# Fitting an antibody Fv to a bacterial sulfurtransferase

The site on this bacterial sulfurtransferase poses a problem of mixed chemistry. Two helices and a loop expose nonpolar side chains among arginines, lysines and an aspartate. A binder must cover the greasy surface while compensating any polar group it takes away from water.

Target sequence: MTDHPLDTKGLQCPLPVLRARKAIRAIAIGETLTVEATDPGARKDFPAFCEATGNRLLSVGEQDGILRFVIERTA

Starting Fv: VH: EVQLVQSGAEVKKPGASVKVSCKASGYTEDVQYFHWVRQAPGQGLEWIGGIFLQSGNPIYRRKFQGRVTMTADTSTSTVYMELSSLRSEDTAVYYCARQDDSALDYWGQGTLVTVSS VL: DVQVTQSPSSLSASVGDRVTITCRSSQSLPPPVGNYGLSWYLHKPGKAPQLLIYEASKRASGVPDRFSGSGSGTDFTLTISSLQPEDFATYYCMQRGKSSWTFGQGTKVEIK

In silico complex, binder last:
Amino acid sequence: MTDHPLDTKGLQCPLPVLRARKAIRAIAIGETLTVEATDPGARKDFPAFCEATGNRLLSVGEQDGILRFVIERTA
Amino acid sequence: EVQLVQSGAEVKKPGASVKVSCKASGYTEDVQYFHWVRQAPGQGLEWIGGIFLQSGNPIYRRKFQGRVTMTADTSTSTVYMELSSLRSEDTAVYYCARQDDSALDYWGQGTLVTVSS
Amino acid sequence: DVQVTQSPSSLSASVGDRVTITCRSSQSLPPPVGNYGLSWYLHKPGKAPQLLIYEASKRASGVPDRFSGSGSGTDFTLTISSLQPEDFATYYCMQRGKSSWTFGQGTKVEIK
């Protein structure tokens, strides 16, 4: 399974989600996008993004103020 | 095609609040960001803030922080802006606009809000 | 926040003239983010603003090729190669910062 990193640290709404939308369209179904973000709003935005786009949120983590979302392209 | 239809003109007294709606219809994207922009008489365009429709997460220009509230209703594809503690200088046409990537590609027709005693 | 200054604030021109409007932002963003964040709009009284140029240089759908945009970093230009009667309007640039959108103050293009 191929993973694609996406760095959105330091960016705020709407940039992390807009970048993720562009990135997930460029990867194959079954591959993952791992997004790093520091915007607290990302905790609300990325679950909503996954639901709206029909993609699967595999995990949510946080370490040292950095949020990490692992998203599988399923659609 | 995408259409943004805003609520009608409002007349308010100083100190009141106003809530403007913007309904998106036609072919729309699965993920949508909307912005509110105003133009006072004789002035340029001024960005107020924006909101991610699907999460309801807003961002406000610092100048308006504390007086503006933006909300969203995904079931009707409608976003709202409420501006409180109105002053005469808040008299303006208020526009909603949809963000496509890095630009505002579709605009609502505008809503005139007049604040007068 | 990014501050954006347009020049000139107004100009008078005749049909057929070449018009150049500049937009300068207070903050440079690395390409392509800076180019992503700069767009140009046309605004006529009683009408909604209309997108002309996005990503600094790309024409929006339906925009005539007499409109062109250029620039990078902090300095951007909108050019109208041969002004037409429908082009008399106020033009705005807008810069996307990290967390905000900032319009220039506008440039009014009037009939000479």

Every structure and binding outcome described here is computed, and none is measured. Binder residues are marked heavy or light and numbered sequentially along each chain, without an antibody numbering scheme. Each candidate is made from, and compared with, the template, meaning the best design so far.

## Heavy glutamine 54 to isoleucine, heavy asparagine 57 to lysine, light lysine 98 to serine

Heavy Gln54 rests on target Ala52, heavy Asn57 hydrogen-bonds to target Asp45, and light Lys98 grazes target Gly10 and Gln12. This candidate's predicted affinity sinks far below the template's.

Heavy Ile54 covers more nonpolar surface, but heavy Lys57 finds no steady partner and heavy Ser55 loses its hydrogen bonds to target Lys44 and Asp45. The polar losses may outweigh the added packing.

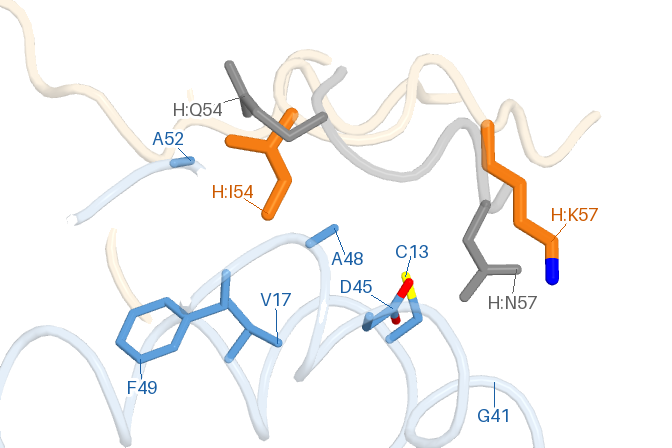
Heavy glutamine 54 to isoleucine and asparagine 57 to lysine near target Asp45 and Ala52, with old side chains gray, new ones orange and target residues blue. Dashes in these pictures mark polar contacts in a single prediction; the text counts only contacts that most of the models share.

## Heavy tyrosine 33 to tryptophan, heavy glycine 56 to tyrosine, light lysine 98 to glutamine

Heavy Tyr33 lies against target Cys13, Pro14, Val17 and Leu18, while the other two residues only brush the target. Carrying these edits, the binder is predicted to bind worse than the template.

Heavy Trp33 keeps those partners except Cys13, heavy Tyr56 stays peripheral, and light Gln98 reaches target Leu11. The contacts identify no clear cause.

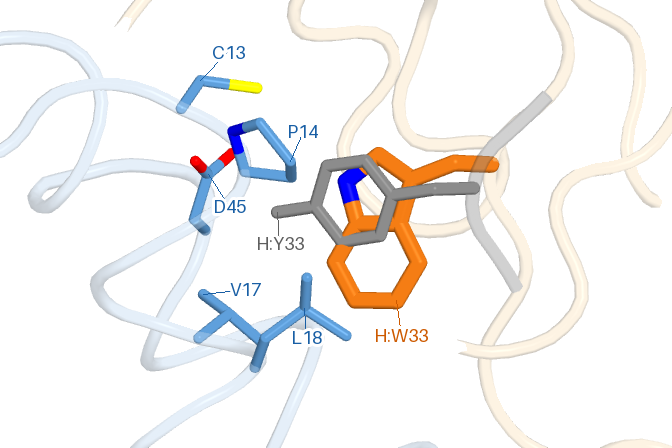
Heavy tyrosine 33 to tryptophan beside target Pro14, Val17 and Leu18.

## Heavy phenylalanine 52 to histidine

Heavy Phe52 presses against target Val17 and Asp45. If histidine is introduced, binding is expected to weaken greatly.

The candidate cannot be placed reliably on the target. A smaller, more polar ring probably makes a poor cover for the valine.

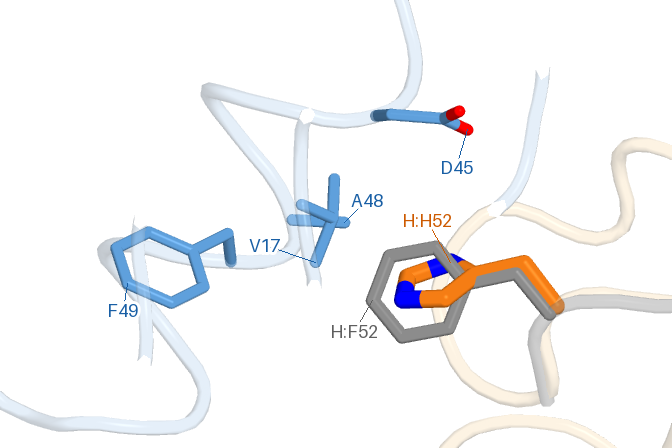
Heavy phenylalanine 52 to histidine, overlaid on the template's pose near target Val17 and Asp45.

## Heavy tyrosine 33 to phenylalanine

This edit removes the hydroxyl from the ring touching target Cys13, Pro14, Val17 and Leu18. It is expected to improve binding, and the candidate becomes the template.

Heavy Phe33 retains target Pro14, Val17 and Leu18. This nonpolar patch plausibly prefers a ring with no hydroxyl to strip of water.

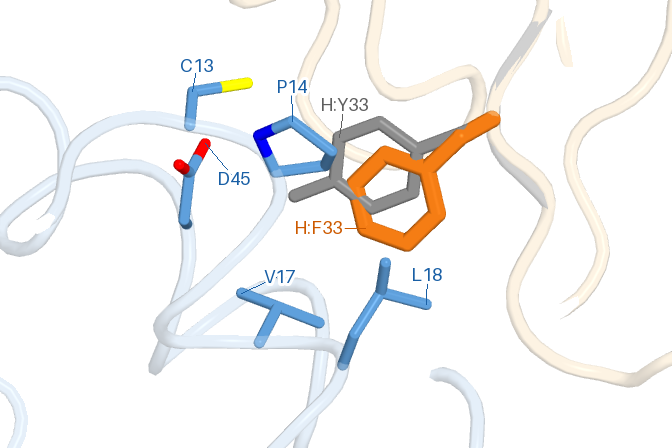
Heavy tyrosine 33 to phenylalanine beside target Cys13, Pro14, Val17 and Leu18.

## Heavy phenylalanine 33 to methionine

Heavy Phe33 now covers target Pro14, Val17 and Leu18. With methionine, computed binding comes out much weaker than for the template.

No dependable pose emerges. Nonpolar character alone seems insufficient, and the patch may need a flat, rigid ring.

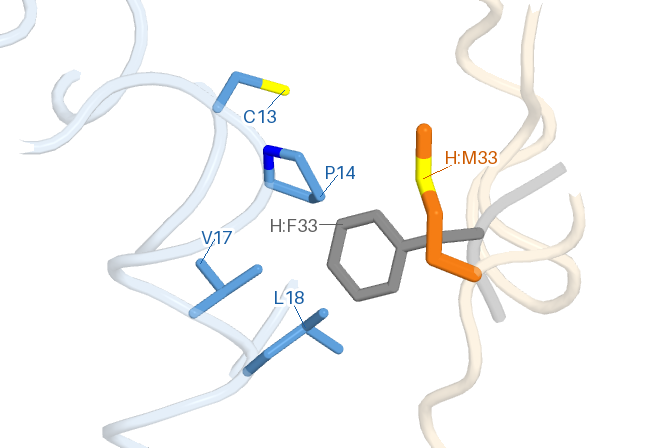
Heavy phenylalanine 33 to methionine near target Pro14, Val17 and Leu18.

## Heavy valine 31 to lysine, heavy phenylalanine 52 to tyrosine, light arginine 96 to lysine

Heavy Val31 touches target Arg21 and Phe49, its backbone hydrogen-bonding to the arginine. Heavy Phe52 meets target Val17 and Asp45, and light Arg96 meets target Leu15. The candidate's modelled affinity falls far below the template's.

Its placement is uncertain. Adding a charge and a hydroxyl at nonpolar contacts may be costly, but the edits cannot be judged separately.

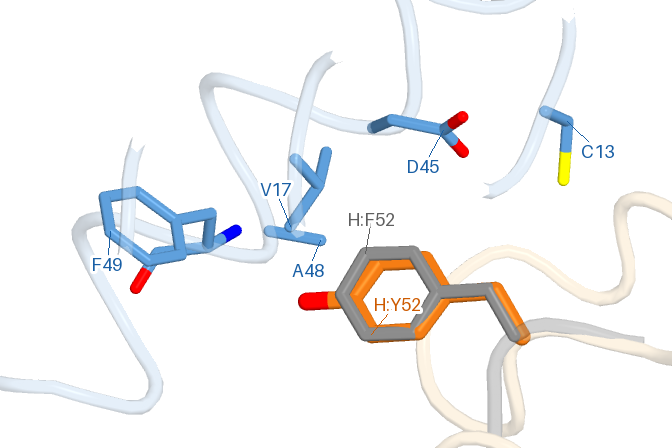
Heavy phenylalanine 52 to tyrosine near target Val17 and Asp45.

## Light proline 31 to aspartate, arginine 96 to serine, lysine 98 to asparagine

Light Pro31 has no steady partner, light Arg96 leans on target Leu15, and light Lys98 skims target Gly10, Gln12 and Leu15. Carrying these edits, the binder is predicted to bind better, and all three enter the template.

Light Asn98 hydrogen-bonds to the backbone of target Gly10 and Gln12 and nestles against Leu11 and Leu15. Light Asp31 and Ser96 make no lasting contact. The short amide's fit to the loop is a likely explanation, though it is not tested alone.

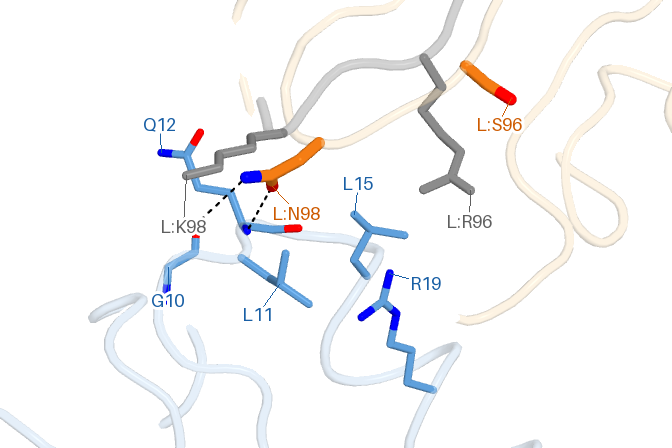
Light lysine 98 to asparagine and arginine 96 to serine near target Gly10, Gln12 and Leu15.

## Light aspartate 31 to glutamate

Light Asp31 has no stable contact with the target. If glutamate is introduced, binding is predicted to weaken.

The longer acid also finds no partner, while heavy Asn57 loses target Gly41 and light Asn98 loses target Leu15. The effect may be indirect.

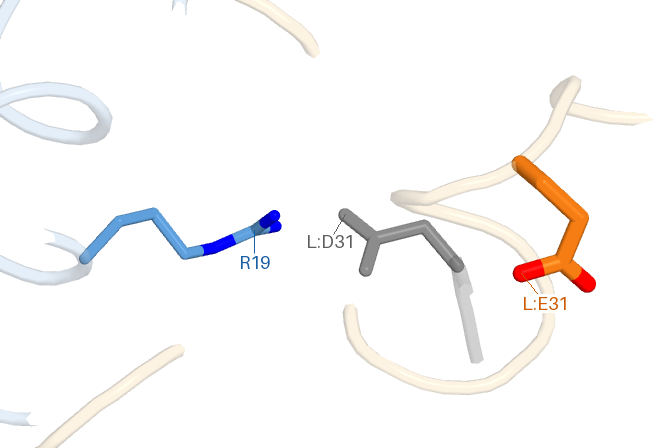
Light aspartate 31 to glutamate, shown with target Arg19.

## Heavy phenylalanine 52 to tryptophan, light glycine 97 to asparagine, light serine 99 to aspartate

Heavy Phe52 sits on target Val17 and Asp45, while light Gly97 and Ser99 graze target Leu15 and Gln12, respectively. These edits are expected to weaken binding sharply.

Heavy Trp52 extends to target Ala48 and Phe49, but heavy Ser55 loses its hold on target Lys44 and Asp45. The larger ring may displace that serine. Neither edited light residue gains a contact.

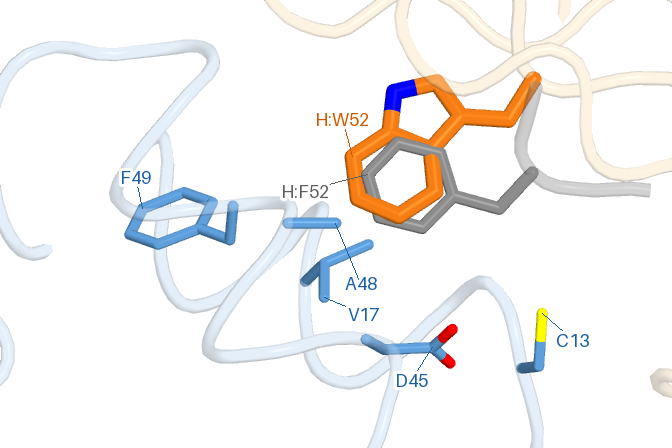
Heavy phenylalanine 52 to tryptophan near target Val17, Asp45, Ala48 and Phe49.

## Heavy valine 31 to arginine, phenylalanine 33 to isoleucine, phenylalanine 52 to methionine

Heavy Val31 touches target Arg21, and the two rings cover the surface around target Val17. With these edits, predicted binding comes out far weaker than for the template.

There is no trustworthy pose to inspect. The result is consistent with the earlier single replacements of either phenylalanine.

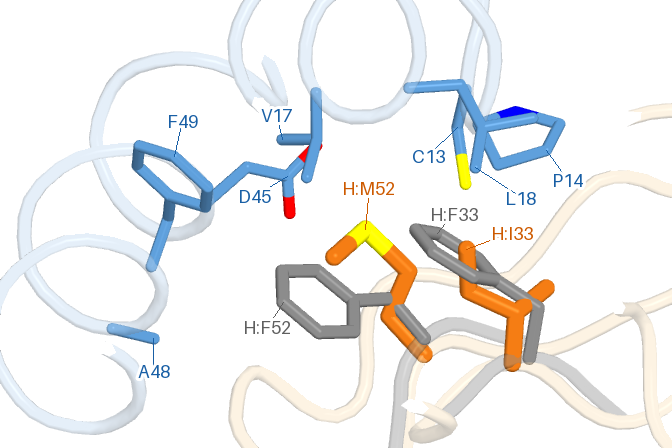
Heavy phenylalanine 52 to methionine and phenylalanine 33 to isoleucine around target Val17.

## Heavy glutamine 54 to isoleucine, heavy serine 55 to aspartate, light glycine 97 to methionine

Heavy Ser55 touches target Lys44 and hydrogen-bonds to Asp45. Heavy Gln54 now only brushes target Ala48 and Ala52, as light Gly97 does target Leu15. The candidate's computed affinity drops far below the template's.

Heavy Ile54 again adds packing, but heavy Asp55 lies close to target Asp45. The pose shifts, and heavy Asn57 loses its hydrogen bond. Repulsion between the acids probably contributes.

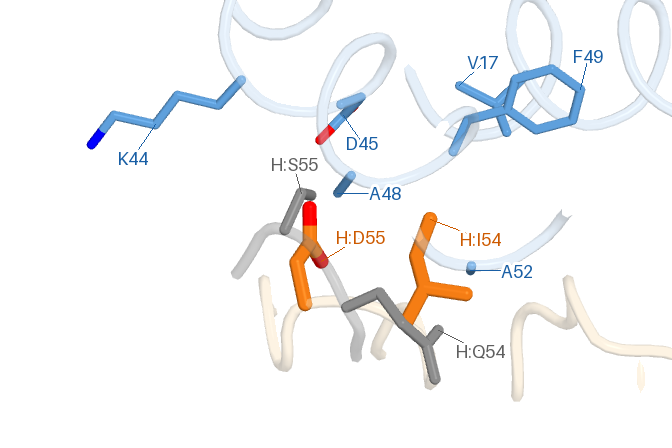
Heavy serine 55 to aspartate and glutamine 54 to isoleucine near target Lys44, Asp45 and Ala52.

## Heavy glutamate 29 to aspartate, heavy valine 31 to isoleucine, light asparagine 35 to aspartate

Heavy Glu29 forms a salt bridge with target Arg21, which heavy Val31 also touches. Light Asn35 has no steady partner. Carrying these edits, the binder is modelled as binding better, and it becomes the template.

Heavy Asp29 gives up the salt bridge, heavy Ile31 contacts target Arg21 and Phe49, and light Asp35 pairs with target Arg19. The new charge pair and fuller packing may together outweigh the loss.

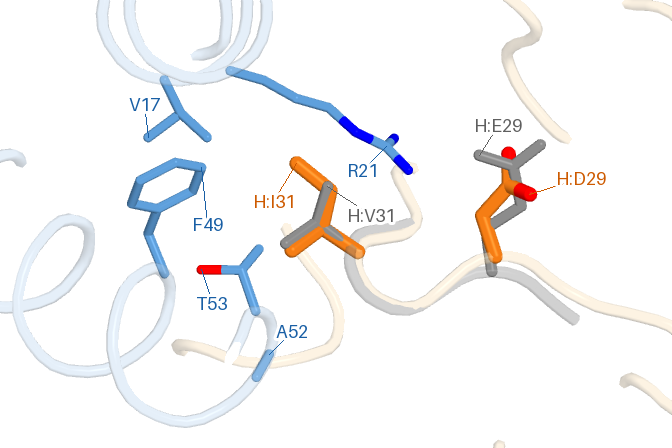
Heavy valine 31 to isoleucine and glutamate 29 to aspartate near target Arg21 and Phe49.

## Heavy aspartate 101 to methionine, light tyrosine 36 to phenylalanine, light glycine 97 to valine

Heavy Asp101 skims target Leu18. Light Tyr36 rests on target Leu15, which light Gly97 grazes. If these edits are introduced, predicted binding stays about the same, and the template is kept.

Light Phe36 preserves the leucine contact, suggesting that the hydroxyl is dispensable. Neither heavy Met101 nor light Val97 gains a firm contact.

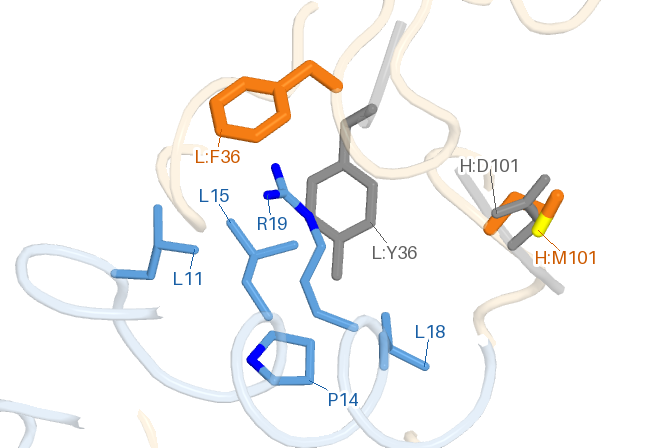
Light tyrosine 36 to phenylalanine and heavy aspartate 101 to methionine near target Leu15 and Leu18.

## Heavy isoleucine 31 to valine, heavy serine 55 to threonine, light asparagine 98 to glutamate

Heavy Ile31 meets target Arg21 and Phe49, heavy Ser55 holds target Lys44 and Asp45, and light Asn98 bonds to the target loop's backbone. The edits are expected to weaken binding greatly.

Heavy Val31 keeps the same partners, and heavy Thr55 keeps the hydrogen bond but loses the packing. Light Glu98 loses the backbone bonds, a plausible cost because a carboxylate cannot donate hydrogen bonds as an amide does.

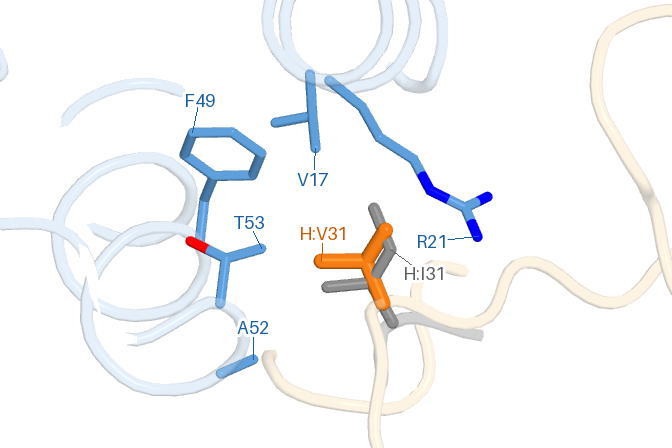
Heavy isoleucine 31 to valine beside target Arg21 and Phe49.

## Heavy aspartate 30 to tyrosine, light asparagine 98 to glycine, light serine 99 to aspartate

Heavy Asp30 pairs with target Arg21 and touches Thr53. Light Asn98 and Ser99 hydrogen-bond to the target loop around Gln12. With these edits, modelled binding comes out weaker than for the template.

Heavy Tyr30 meets target Ala52 instead, and both light residues merely skim the loop. New contacts elsewhere, including a salt bridge from heavy Asp101 to target Arg21, apparently fail to compensate.

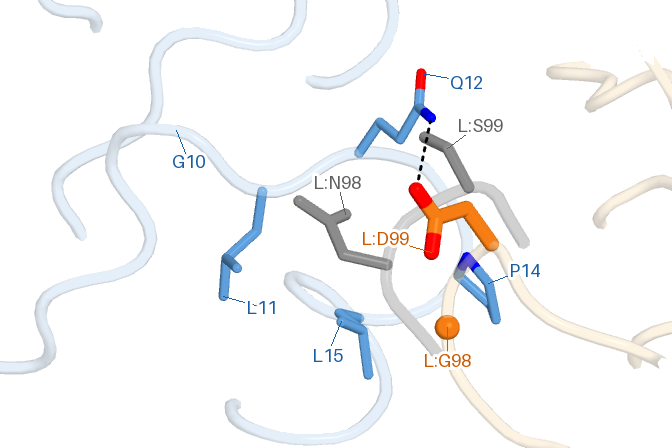
Light asparagine 98 to glycine and serine 99 to aspartate near target Gly10 and Gln12.

## Heavy aspartate 29 to serine

Heavy Asp29 makes only glancing contact with target Arg21. The candidate's predicted affinity stays level with the template's, and the edit is not retained.

Serine grazes the same arginine, so the aspartate's charge seems to contribute little.

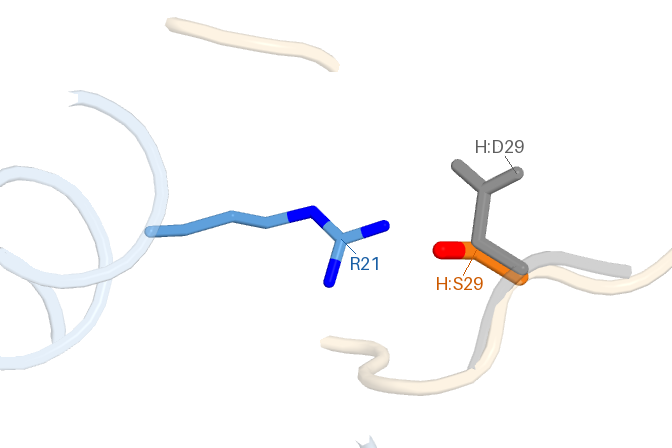
Heavy aspartate 29 to serine beside target Arg21.

## Heavy phenylalanine 33 to tyrosine, heavy asparagine 57 to serine, light asparagine 98 to arginine

Heavy Phe33 covers target Pro14, Val17 and Leu18, heavy Asn57 engages target Gly41 and Asp45, and light Asn98 grips the target loop. Carrying these edits, the binder is predicted to bind far worse than the template.

Heavy Tyr33 adds target Cys13 but restores a hydroxyl disfavored earlier. Heavy Ser57 keeps only its hydrogen bond to target Asp45, and light Arg98 loses the backbone bonds. All three may contribute.

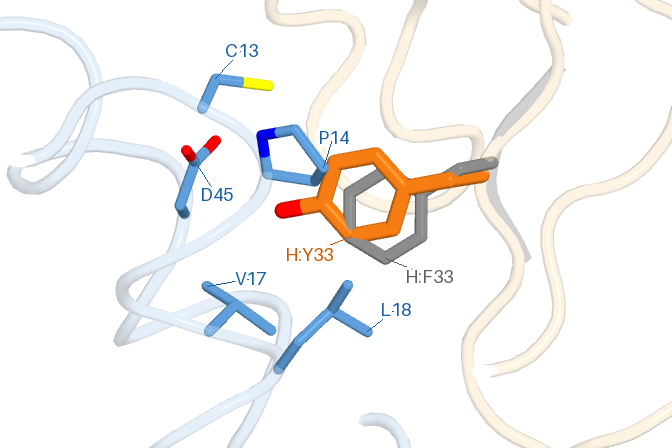
Heavy phenylalanine 33 to tyrosine beside target Cys13, Pro14, Val17 and Leu18.

## The resulting design and the target's preferences

The best design overall is the template completed by the edits at heavy 29, heavy 31 and light 35. It differs from the start by heavy Asp29, Ile31 and Phe33 and light Asp31, Asp35, Ser96 and Asn98. Its predicted binding is far better than the starting Fv's, and its interface is modelled with confidence.

Final Fv: VH: EVQLVQSGAEVKKPGASVKVSCKASGYTDDIQFFHWVRQAPGQGLEWIGGIFLQSGNPIYRRKFQGRVTMTADTSTSTVYMELSSLRSEDTAVYYCARQDDSALDYWGQGTLVTVSS VL: DVQVTQSPSSLSASVGDRVTITCRSSQSLPDPVGDYGLSWYLHKPGKAPQLLIYEASKRASGVPDRFSGSGSGTDFTLTISSLQPEDFATYYCMQSGNSSWTFGQGTKVEIK

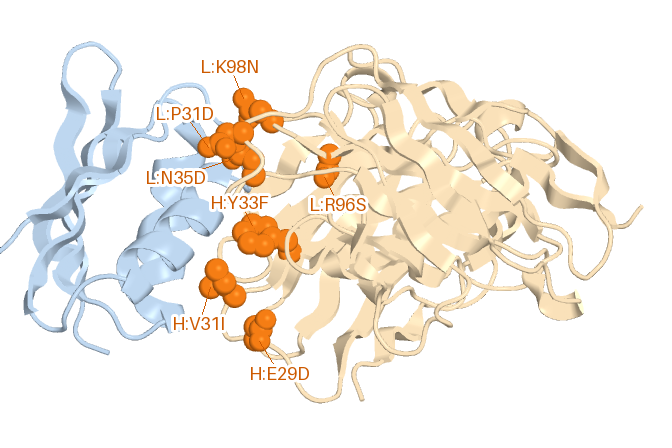
The final complex, with the target pale blue, the binder pale orange and side chains that differ from the start as orange spheres.

The predictions favor phenylalanines at heavy 33 and 52 over the nonpolar surface around target Val17, preferences supported by single edits. Beside them, the favored design places a branched nonpolar residue at heavy 31 and an aromatic ring at light 36.

On the less direct evidence of combined edits, they also favor short polar side chains around this core: heavy Ser55 and Asn57 for target Asp45, light Asn98 for the backbone of target Gly10 and Gln12, and light Ser99 for target Gln12. Aspartates at heavy 30 and light 35 answer target Arg21 and Arg19.

The predictions discourage flexible or more polar replacements for the two phenylalanines and, more tentatively, tryptophan at either position, an acid facing target Asp45, and extra packing bought at the cost of the surrounding hydrogen bonds.